The starting design is a 63-residue minibinder with four helices, modelled against the strands and loops of a PilZ domain protein from Posidoniimonas corsicana. All structures and effects described here are computed, with no laboratory measurement behind them.

Target sequence: MISELWESVVEETQLPPGEENSYFKRSGIMPTAYDERRRHRRFYYRTPAVLRVGDVEPVLLGAYCRDISRNGMGLLSPRQFLPLQQARLIISESQWYDLRVRWCRRLGEQCYHVGCDFDTQEEGGPGLW

Starting binder sequence: QLTKAEKLLKELIKSNPTWKDILKALKKHGVSIEEFAKVVKKYSDNGESYDDIKEILKEEEKQ

In silico complex, binder last:
């Protein structure tokens, strides 16, 4: 399922130089920042995913999950997103997250770090949070 | 009451606009890059995010 969706993506994230070999090896609880302001503990969650964006003519983007917490996810995207924009992040046919963009910053040409909250109106997905 | 720039942001997030699409919409509705950038920052949850939006849009305008 996800591999078939991946064949339909129109653009894929390019990982920053120097991270291609290590990106997916990170696991466990993320280190606390010097001046921690996050409300919830974050875990590394480094896996490929398909991001579906748009209502009328949706597009599929090749994304990478970065981290997950009780209230949201961080991910890498090939395109910048506007705040409040909604998207569905698809891991598998039985696992997806509906997201609302909170912020976005550019890391490279086809690599944007996007911080998202879960959209509480949709209950499809793992349900463990 | 929402400003013109705020209304435009709310409309743009319903689709998957490229930077070129955003520029076209700004020109069509008479919204400056600077005004749009302020609105984007207003709705962002991270004060340091979108710091380069003006530069990105200006660079795209040259293309």
């Amino acid at each position: 399922m996800i591999s078939e969706l991946w064949e339909s993506v129109v653009e894929e994230t390019q990982l920053p130089p120097g991270e291609e070999n290590s990106y997916f090896k990170r696991s466990g609880i993320m280190p606390t920042a010097y001046d921690e302001r996050r409300r919830h503990r974050r875990f590394y969650y480094r896996t490929p995913a398909v991001l579906r964006v748009g209502d009328v003519e949706p597009v599929l983007l090749g994304a990478y999950c970065r981290d997950i917490s009780r209230n949201g996810m961080g991910l890498l995207s090939p395109r910048q997103f506007l705040p409040l924009q909604q998207a569905r992040l698809i891991i598998s046919e039985s696992q997806w997250y509906d997201l609302r963009v909170r912020w976005c910053r550019r890391l490279g040409e086809q690599c944007y770090h996007v911080g998202c909250d879960f959209d509480t109106q949709e209950e499809g997905g793992p349900g463990l949070w | 009451q929402l400003t013109k720039a705020e209304k435009l942001l709310k409309e743009l997030i319903k689709s998957n606009p490229t930077w070129k699409d955003i520029l076209k919409a700004l020109k069509k509705h008479g919204v400056s890059i600077e005004e749009f950038a302020k609105v984007v920052k207003k709705y962002s949850d991270n004060g340091e995010s979108y710091d380069d939006i003006k530069e990105i849009l200006k660079e795209e305008e040259k293309q």

Binder residues L9, I13, I22, F36, V40 and Y43 gather around a hydrophobic stretch of the target, L82 to L84. Binder Y50 lies between this stretch and the target strand carrying R102 to R106, which is also met by the binder's third loop and fourth helix. Each mutant is made from the best design so far, called the reference, and compared with it.

## Mutant 1: N16F

Binder N16, in the loop after helix 1, rests against target V53 and V59. With phenylalanine here, the design is predicted to perform better than the starting one. F16 keeps both valines and also reaches target L61, R79 and F81, so the ring probably covers this largely nonpolar patch more fully than the small amide does. N16F is carried forward.

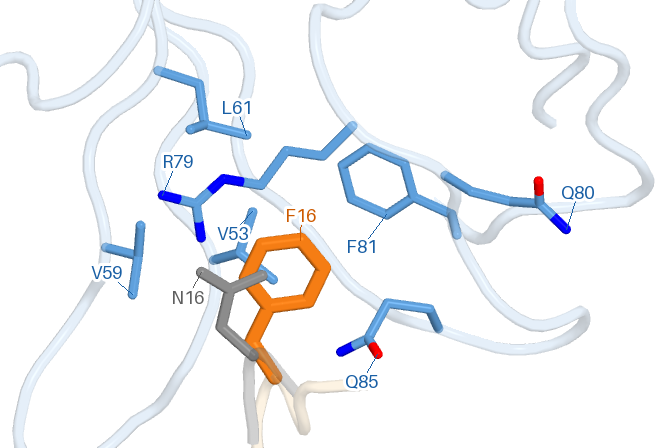
The N16F swap among target V53, V59, L61, R79 and F81, with the old side chain in gray, the new one in orange and target residues in blue. Throughout, dashed lines are the polar contacts of just the one model drawn; only those that persist from model to model count as bonds in the text.

## Mutant 2: Y50F

Binder Y50, in helix 4, contacts target F81, L82, P83, W103 and C104 and hydrogen-bonds to the F81 backbone. For Y50F, the predicted strength of binding shrinks. The ring keeps its other partners but loses both the bond and the packing with F81, while binder F16 picks up target Q85. The tyrosine hydroxyl appears to anchor the ring against the target loop.

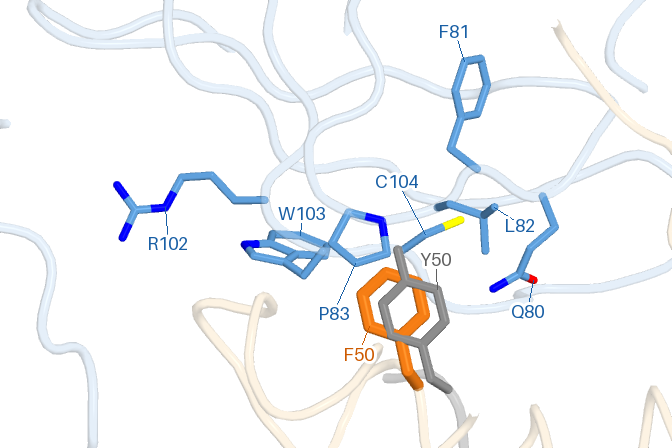
The Y50F swap with target F81, L82, P83, W103 and C104.

## Mutant 3: S44L

In the current reference, binder loop residue S44 only grazes target P83, R102 and W103. The modelled interaction suffers greatly with S44L. Leucine settles against P83, but the binder shifts: its D45 and N46 lose their packing on target R102 and W103, and its Y50 loses the bond to target F81. There seems to be too little room for a bulky side chain.

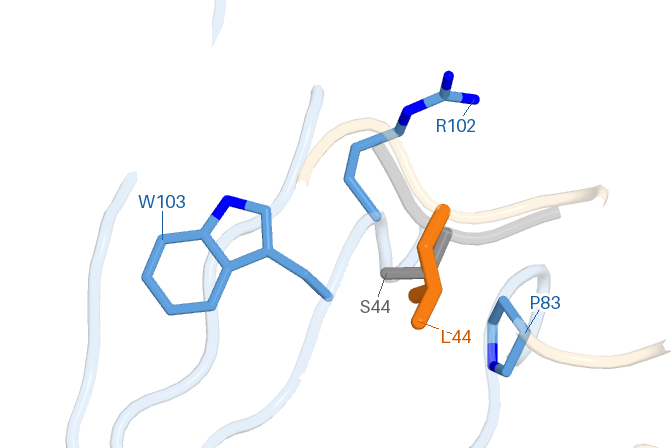
The S44L swap beside target P83, R102 and W103.

## Mutant 4: K54L/I56E

Neither K54 nor I56, both in binder helix 4, holds a steady target contact in the reference. The double mutant's predicted grip is far tighter than before. E56 forms a salt bridge with target R106 and a hydrogen bond with target Y112, whereas L54 stays out of contact. Binder S49 gains a bond to the target C104 backbone and packing on R105, and binder D45 now lies near the like-charged target D117.

The new charge pair is the likeliest explanation, although neither swap is tested alone. Both are carried forward, making N16F/K54L/I56E the reference.

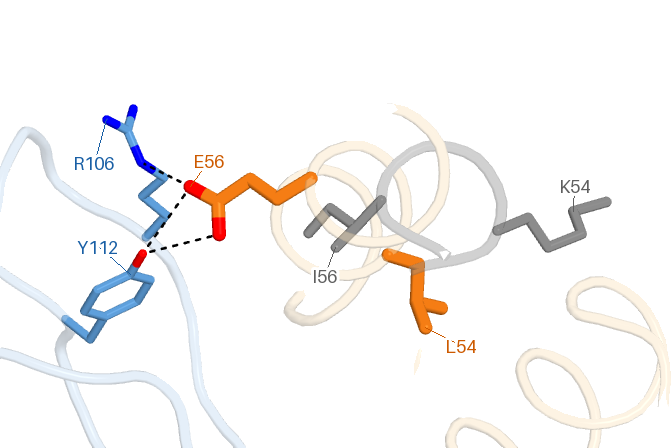
The K54L/I56E swaps with target R106 and Y112.

## Mutant 5: L12R

Binder L12, in helix 1, makes only marginal contact with target L82. L12R is predicted to perform far worse than the reference. The arginine finds no lasting partner, and binder D45 is no longer close to target D117. These small changes do not explain so large a loss.

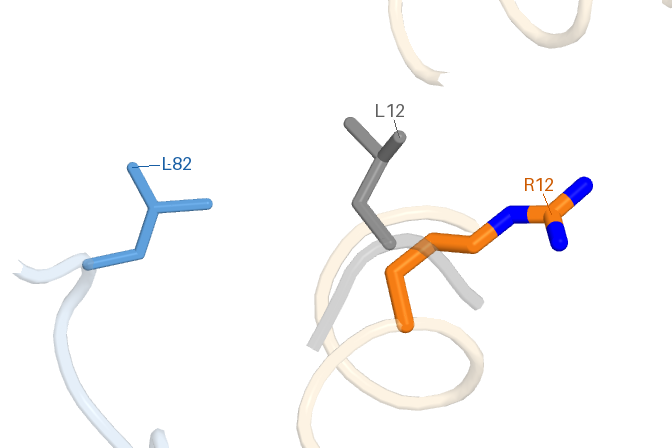
The L12R swap near target L82.

## Mutant 6: S44A

In this reference, binder S44 hydrogen-bonds to the backbone of target R102. For S44A, the computed strength of binding persists at about the same level. Alanine cannot make that bond and only brushes target P83 and R102. Taken with S44L, this suggests that small size matters more here than the hydroxyl. The reference keeps serine.

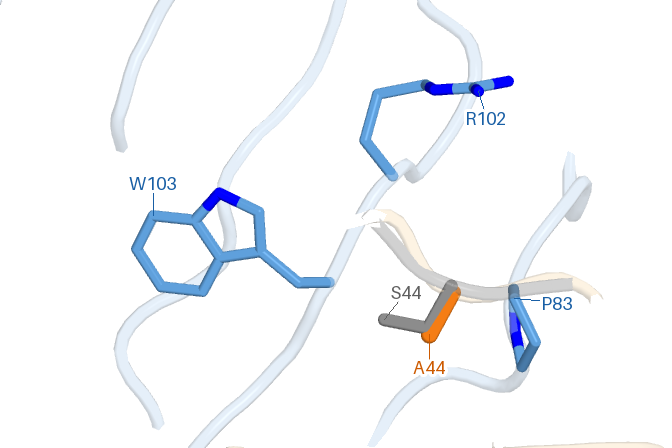
The S44A swap with target P83, R102 and W103.

## Mutant 7: L12F/F16P

Binder L12 sits at the edge of target L82, while binder F16 covers target V53, V59, L61, R79 and F81. The predicted interaction suffers badly when both are swapped. F12 now leans on L82, but binder I13 loses its contact there, and P16 reaches only the two valines. Loss of the ring at position 16 plausibly contributes, though proline's backbone constraint or the bulk of F12 may also matter.

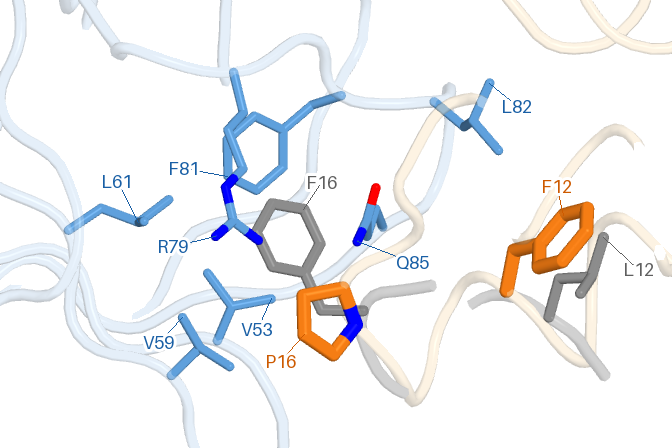
The L12F/F16P swaps among target V53, V59, L61, R79, F81 and L82.

## Mutant 8: S44L/S49K

Both binder serines bond to the target backbone, S44 at R102 and S49 at C104, and S49 also lies against target W103 and R105. This mutant's modelled grip is far looser than before. L44 contacts target P83 and W103, K49 has no stable partner, and both bonds disappear. Binder D45 also lets go of R102. Since S44L is very damaging alone, the share due to S49K is uncertain.

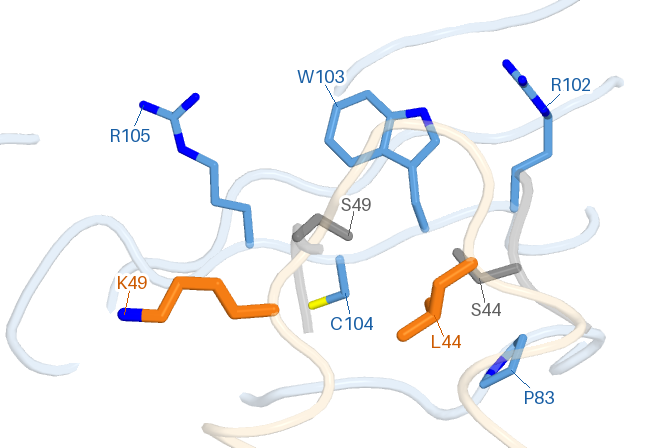
The S44L/S49K swaps with target P83 and R102 to R105.

## Mutant 9: I53V

Binder I53, in helix 4, nestles against target Q80, C104, R105 and Y112. In the prediction, I53V performs on par with the reference. Valine keeps all the same partners, so the extra carbon of isoleucine seems dispensable. The swap is not carried forward.

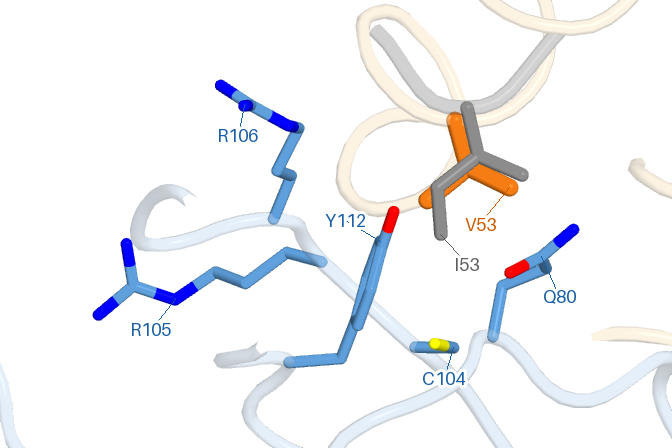
The binder's I53V swap among target Q80, C104, R105 and Y112.

## Mutant 10: L9K

Binder L9, in helix 1, rests on target L82. With L9K, the expected binding strength holds roughly steady. The lysine instead lies along target P83 and hydrogen-bonds to its backbone, while binder S44 gains packing on P83 and binder Y43 loses it. The new polar contact may offset the lost hydrophobic one. The reference retains leucine.

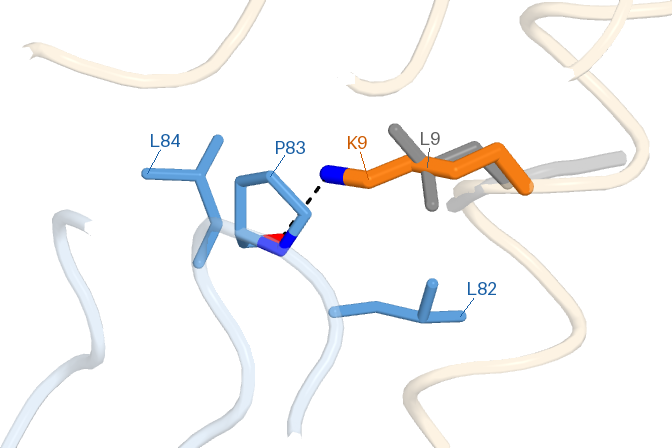
The L9K swap beside target L82, P83 and L84.

## Mutant 11: F36L

Binder F36 extends from helix 3 to target L82. The computed interaction suffers severely with F36L. The mutant cannot be placed on the target with confidence, so its contacts cannot be described. One possibility is that the ring both meets L82 and supports the surrounding helices in a way that the smaller leucine cannot.

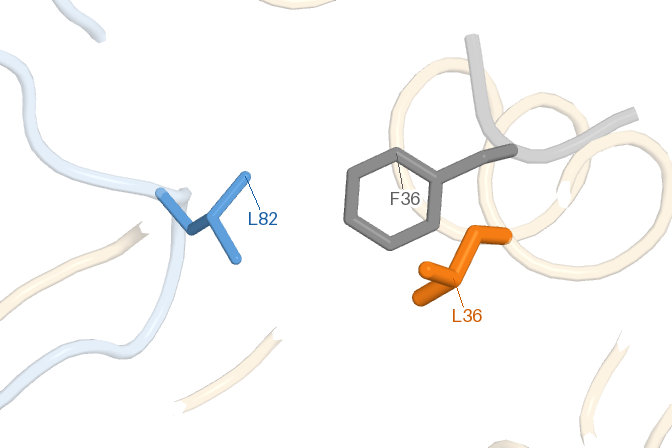
The F36L swap with target L82.

## Mutant 12: D45E/E56Y

Binder D45 lies against target R102, shares a backbone hydrogen bond with it and sits near target D117. Binder E56 pairs with target R106 and Y112. The double mutant's predicted grip is looser than before.

E45 gains a salt bridge to R102 but lacks the backbone bond. Y56 touches and hydrogen-bonds to R106, giving up the salt bridge and the Y112 bond. Binder I22 gains packing on target L82, and binder Y50 loses packing on target F81. Removing the charge at position 56 is a plausible cost, but the swaps are not separated.

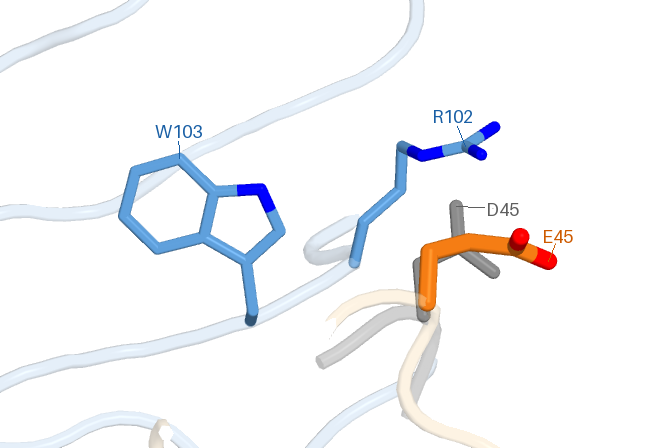
The D45E swap beside target R102 and W103.

## Mutant 13: L12Y/S49F

Binder L12 scarcely meets target L82, and binder S49, in helix 4, contacts target W103 and R105 while bonding to the C104 backbone. L12Y/S49F is predicted to perform worse than the reference. Y12 only skims target Q85, and F49 keeps the packing but loses the bond. Binder W19 and S44 gain contact with target L82 and P83, respectively. The missing bond may explain the decline, although position 12 is also sensitive to change.

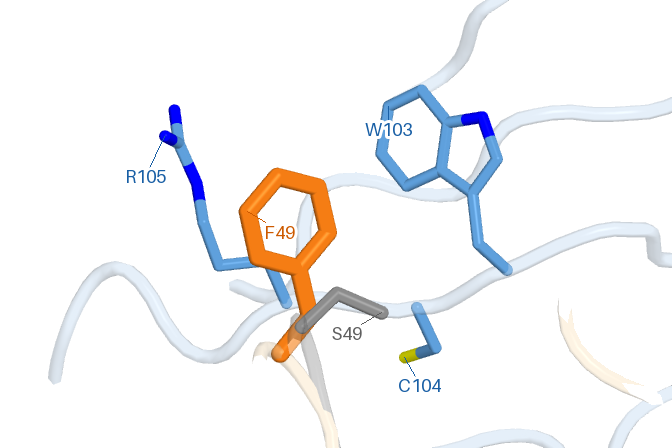
The S49F swap with target W103, C104 and R105.

## Mutant 14: S44D/Y50S

Binder S44 bonds to the target R102 backbone, and binder Y50 bridges target F81 to P83 with W103 and C104. For S44D/Y50S, predicted binding strength shrinks sharply. D44 makes only glancing contacts, S50 makes no steady ones, and binder S49 loses its packing. A new salt bridge from binder E48 to target R105 and contact between binder I53 and target L82 do not compensate. Removal of the central ring probably matters, though D44 may add to the loss.

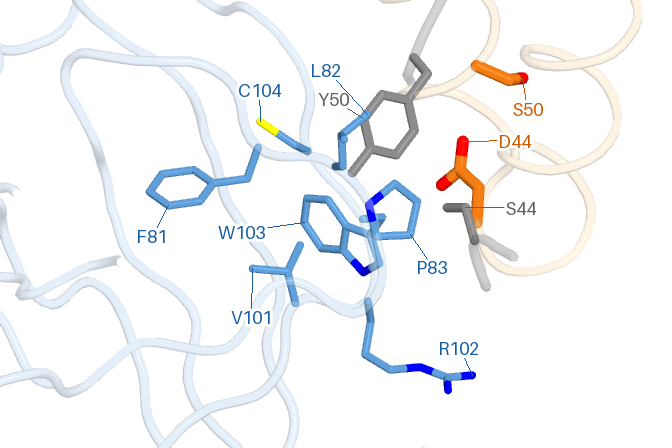
The S44D/Y50S swaps with target F81 to P83 and V101 to C104.

## Mutant 15: L9I/D52N

Binder L9 contacts target L82, while D52 in binder helix 4 lies just within reach of target R106. The modelled interaction suffers with L9I/D52N. I9 loses L82 and only grazes target P83, N52 settles against R106, and binder S49 loses its hold on target C104 and R105. Removing a negative charge near the target's arginines may be unfavorable, but an effect of the β-branched I9 cannot be excluded.

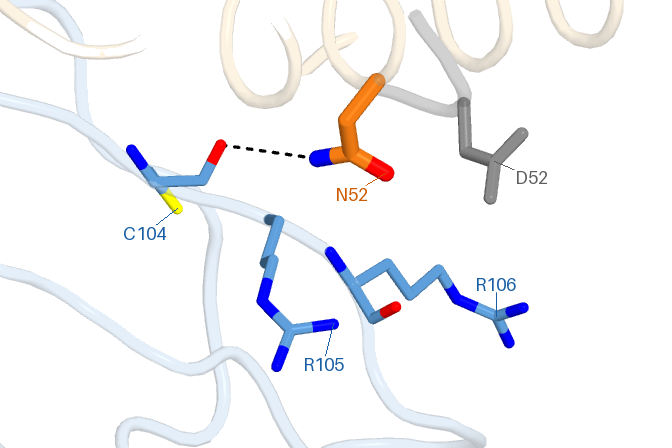
The D52N swap near target C104, R105 and R106.

## Mutant 16: F16N

This swap restores the starting asparagine in place of binder F16, which spans target V53, V59, L61, R79 and F81. The mutant's computed grip is looser than the reference's. N16 reaches only the valines, while binder S44 gains contact with target P83. The result mirrors mutant 1 and suggests that the ring's wider coverage still counts after the helix 4 swaps.

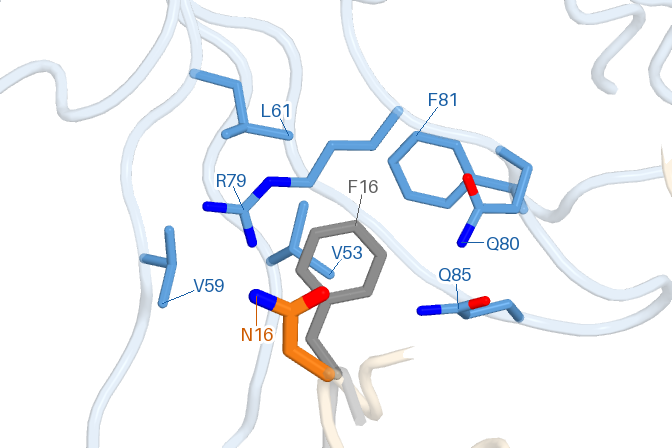
The F16N swap among target V53, V59, L61, R79 and F81.

## Mutant 17: S49W/Y50W

Binder S49 and Y50 both touch target W103 and hydrogen-bond to the target backbone, at C104 and F81 respectively. S49W/Y50W is predicted to perform worse than the reference. The tryptophans keep the packing partners of the residues they replace, but both bonds vanish, and binder N46 loses W103. Added aromatic surface apparently does not replace well-placed hydroxyl groups, though the cost of each swap is unresolved.

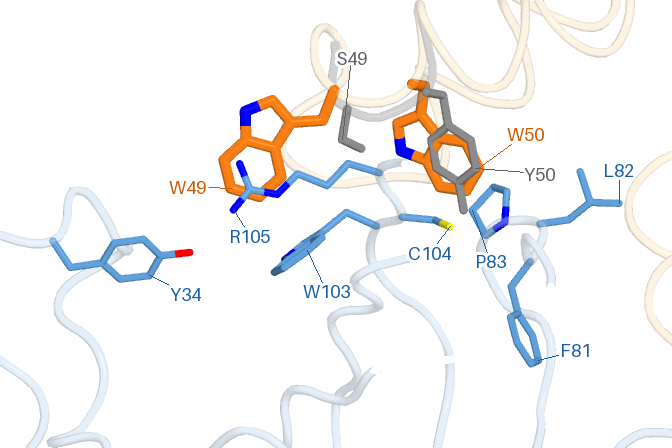
The S49W/Y50W swaps with target F81 to P83 and W103 to R105.

## Final design and target preferences

The best design overall is mutant 4, N16F/K54L/I56E. It is predicted to bind far better than the starting design, and its interface is modelled with confidence.

Final binder sequence: QLTKAEKLLKELIKSFPTWKDILKALKKHGVSIEEFAKVVKKYSDNGESYDDILEELKEEEKQ

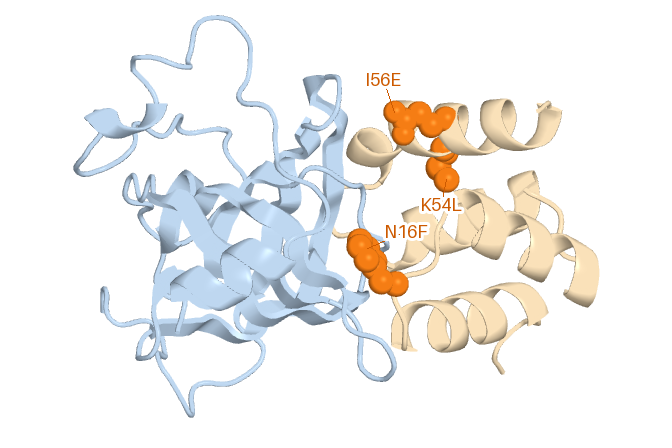
The whole final complex, with the target in pale blue, the binder in pale orange and the side chains changed by N16F/K54L/I56E as orange spheres.

The predictions favor a binder that combines aromatic packing with specific polar contacts. At binder position 16, phenylalanine suits the patch formed by target V53, V59, L61, R79 and F81. Position 36 favors phenylalanine against target L82, and position 50 favors tyrosine, whose ring spans loop and strand while its hydroxyl reaches the target F81 backbone.

Along the target's R102 to R106 strand, the predictions favor serine or alanine at binder position 44. They also point to serine at 49 and to glutamate at 56, facing target R106 and Y112, although both preferences rest on double mutants. Binder position 53 accepts isoleucine or valine, and position 9 accepts leucine or lysine.

The binder changes that the predictions disfavor are leucine at 44, arginine at 12, loss of the ring at 16 or 36, and replacement of the tyrosine at 50. Large side chains at 49 and loss of the negative charge at 52 or 56 also warrant caution, though each is seen only alongside another swap.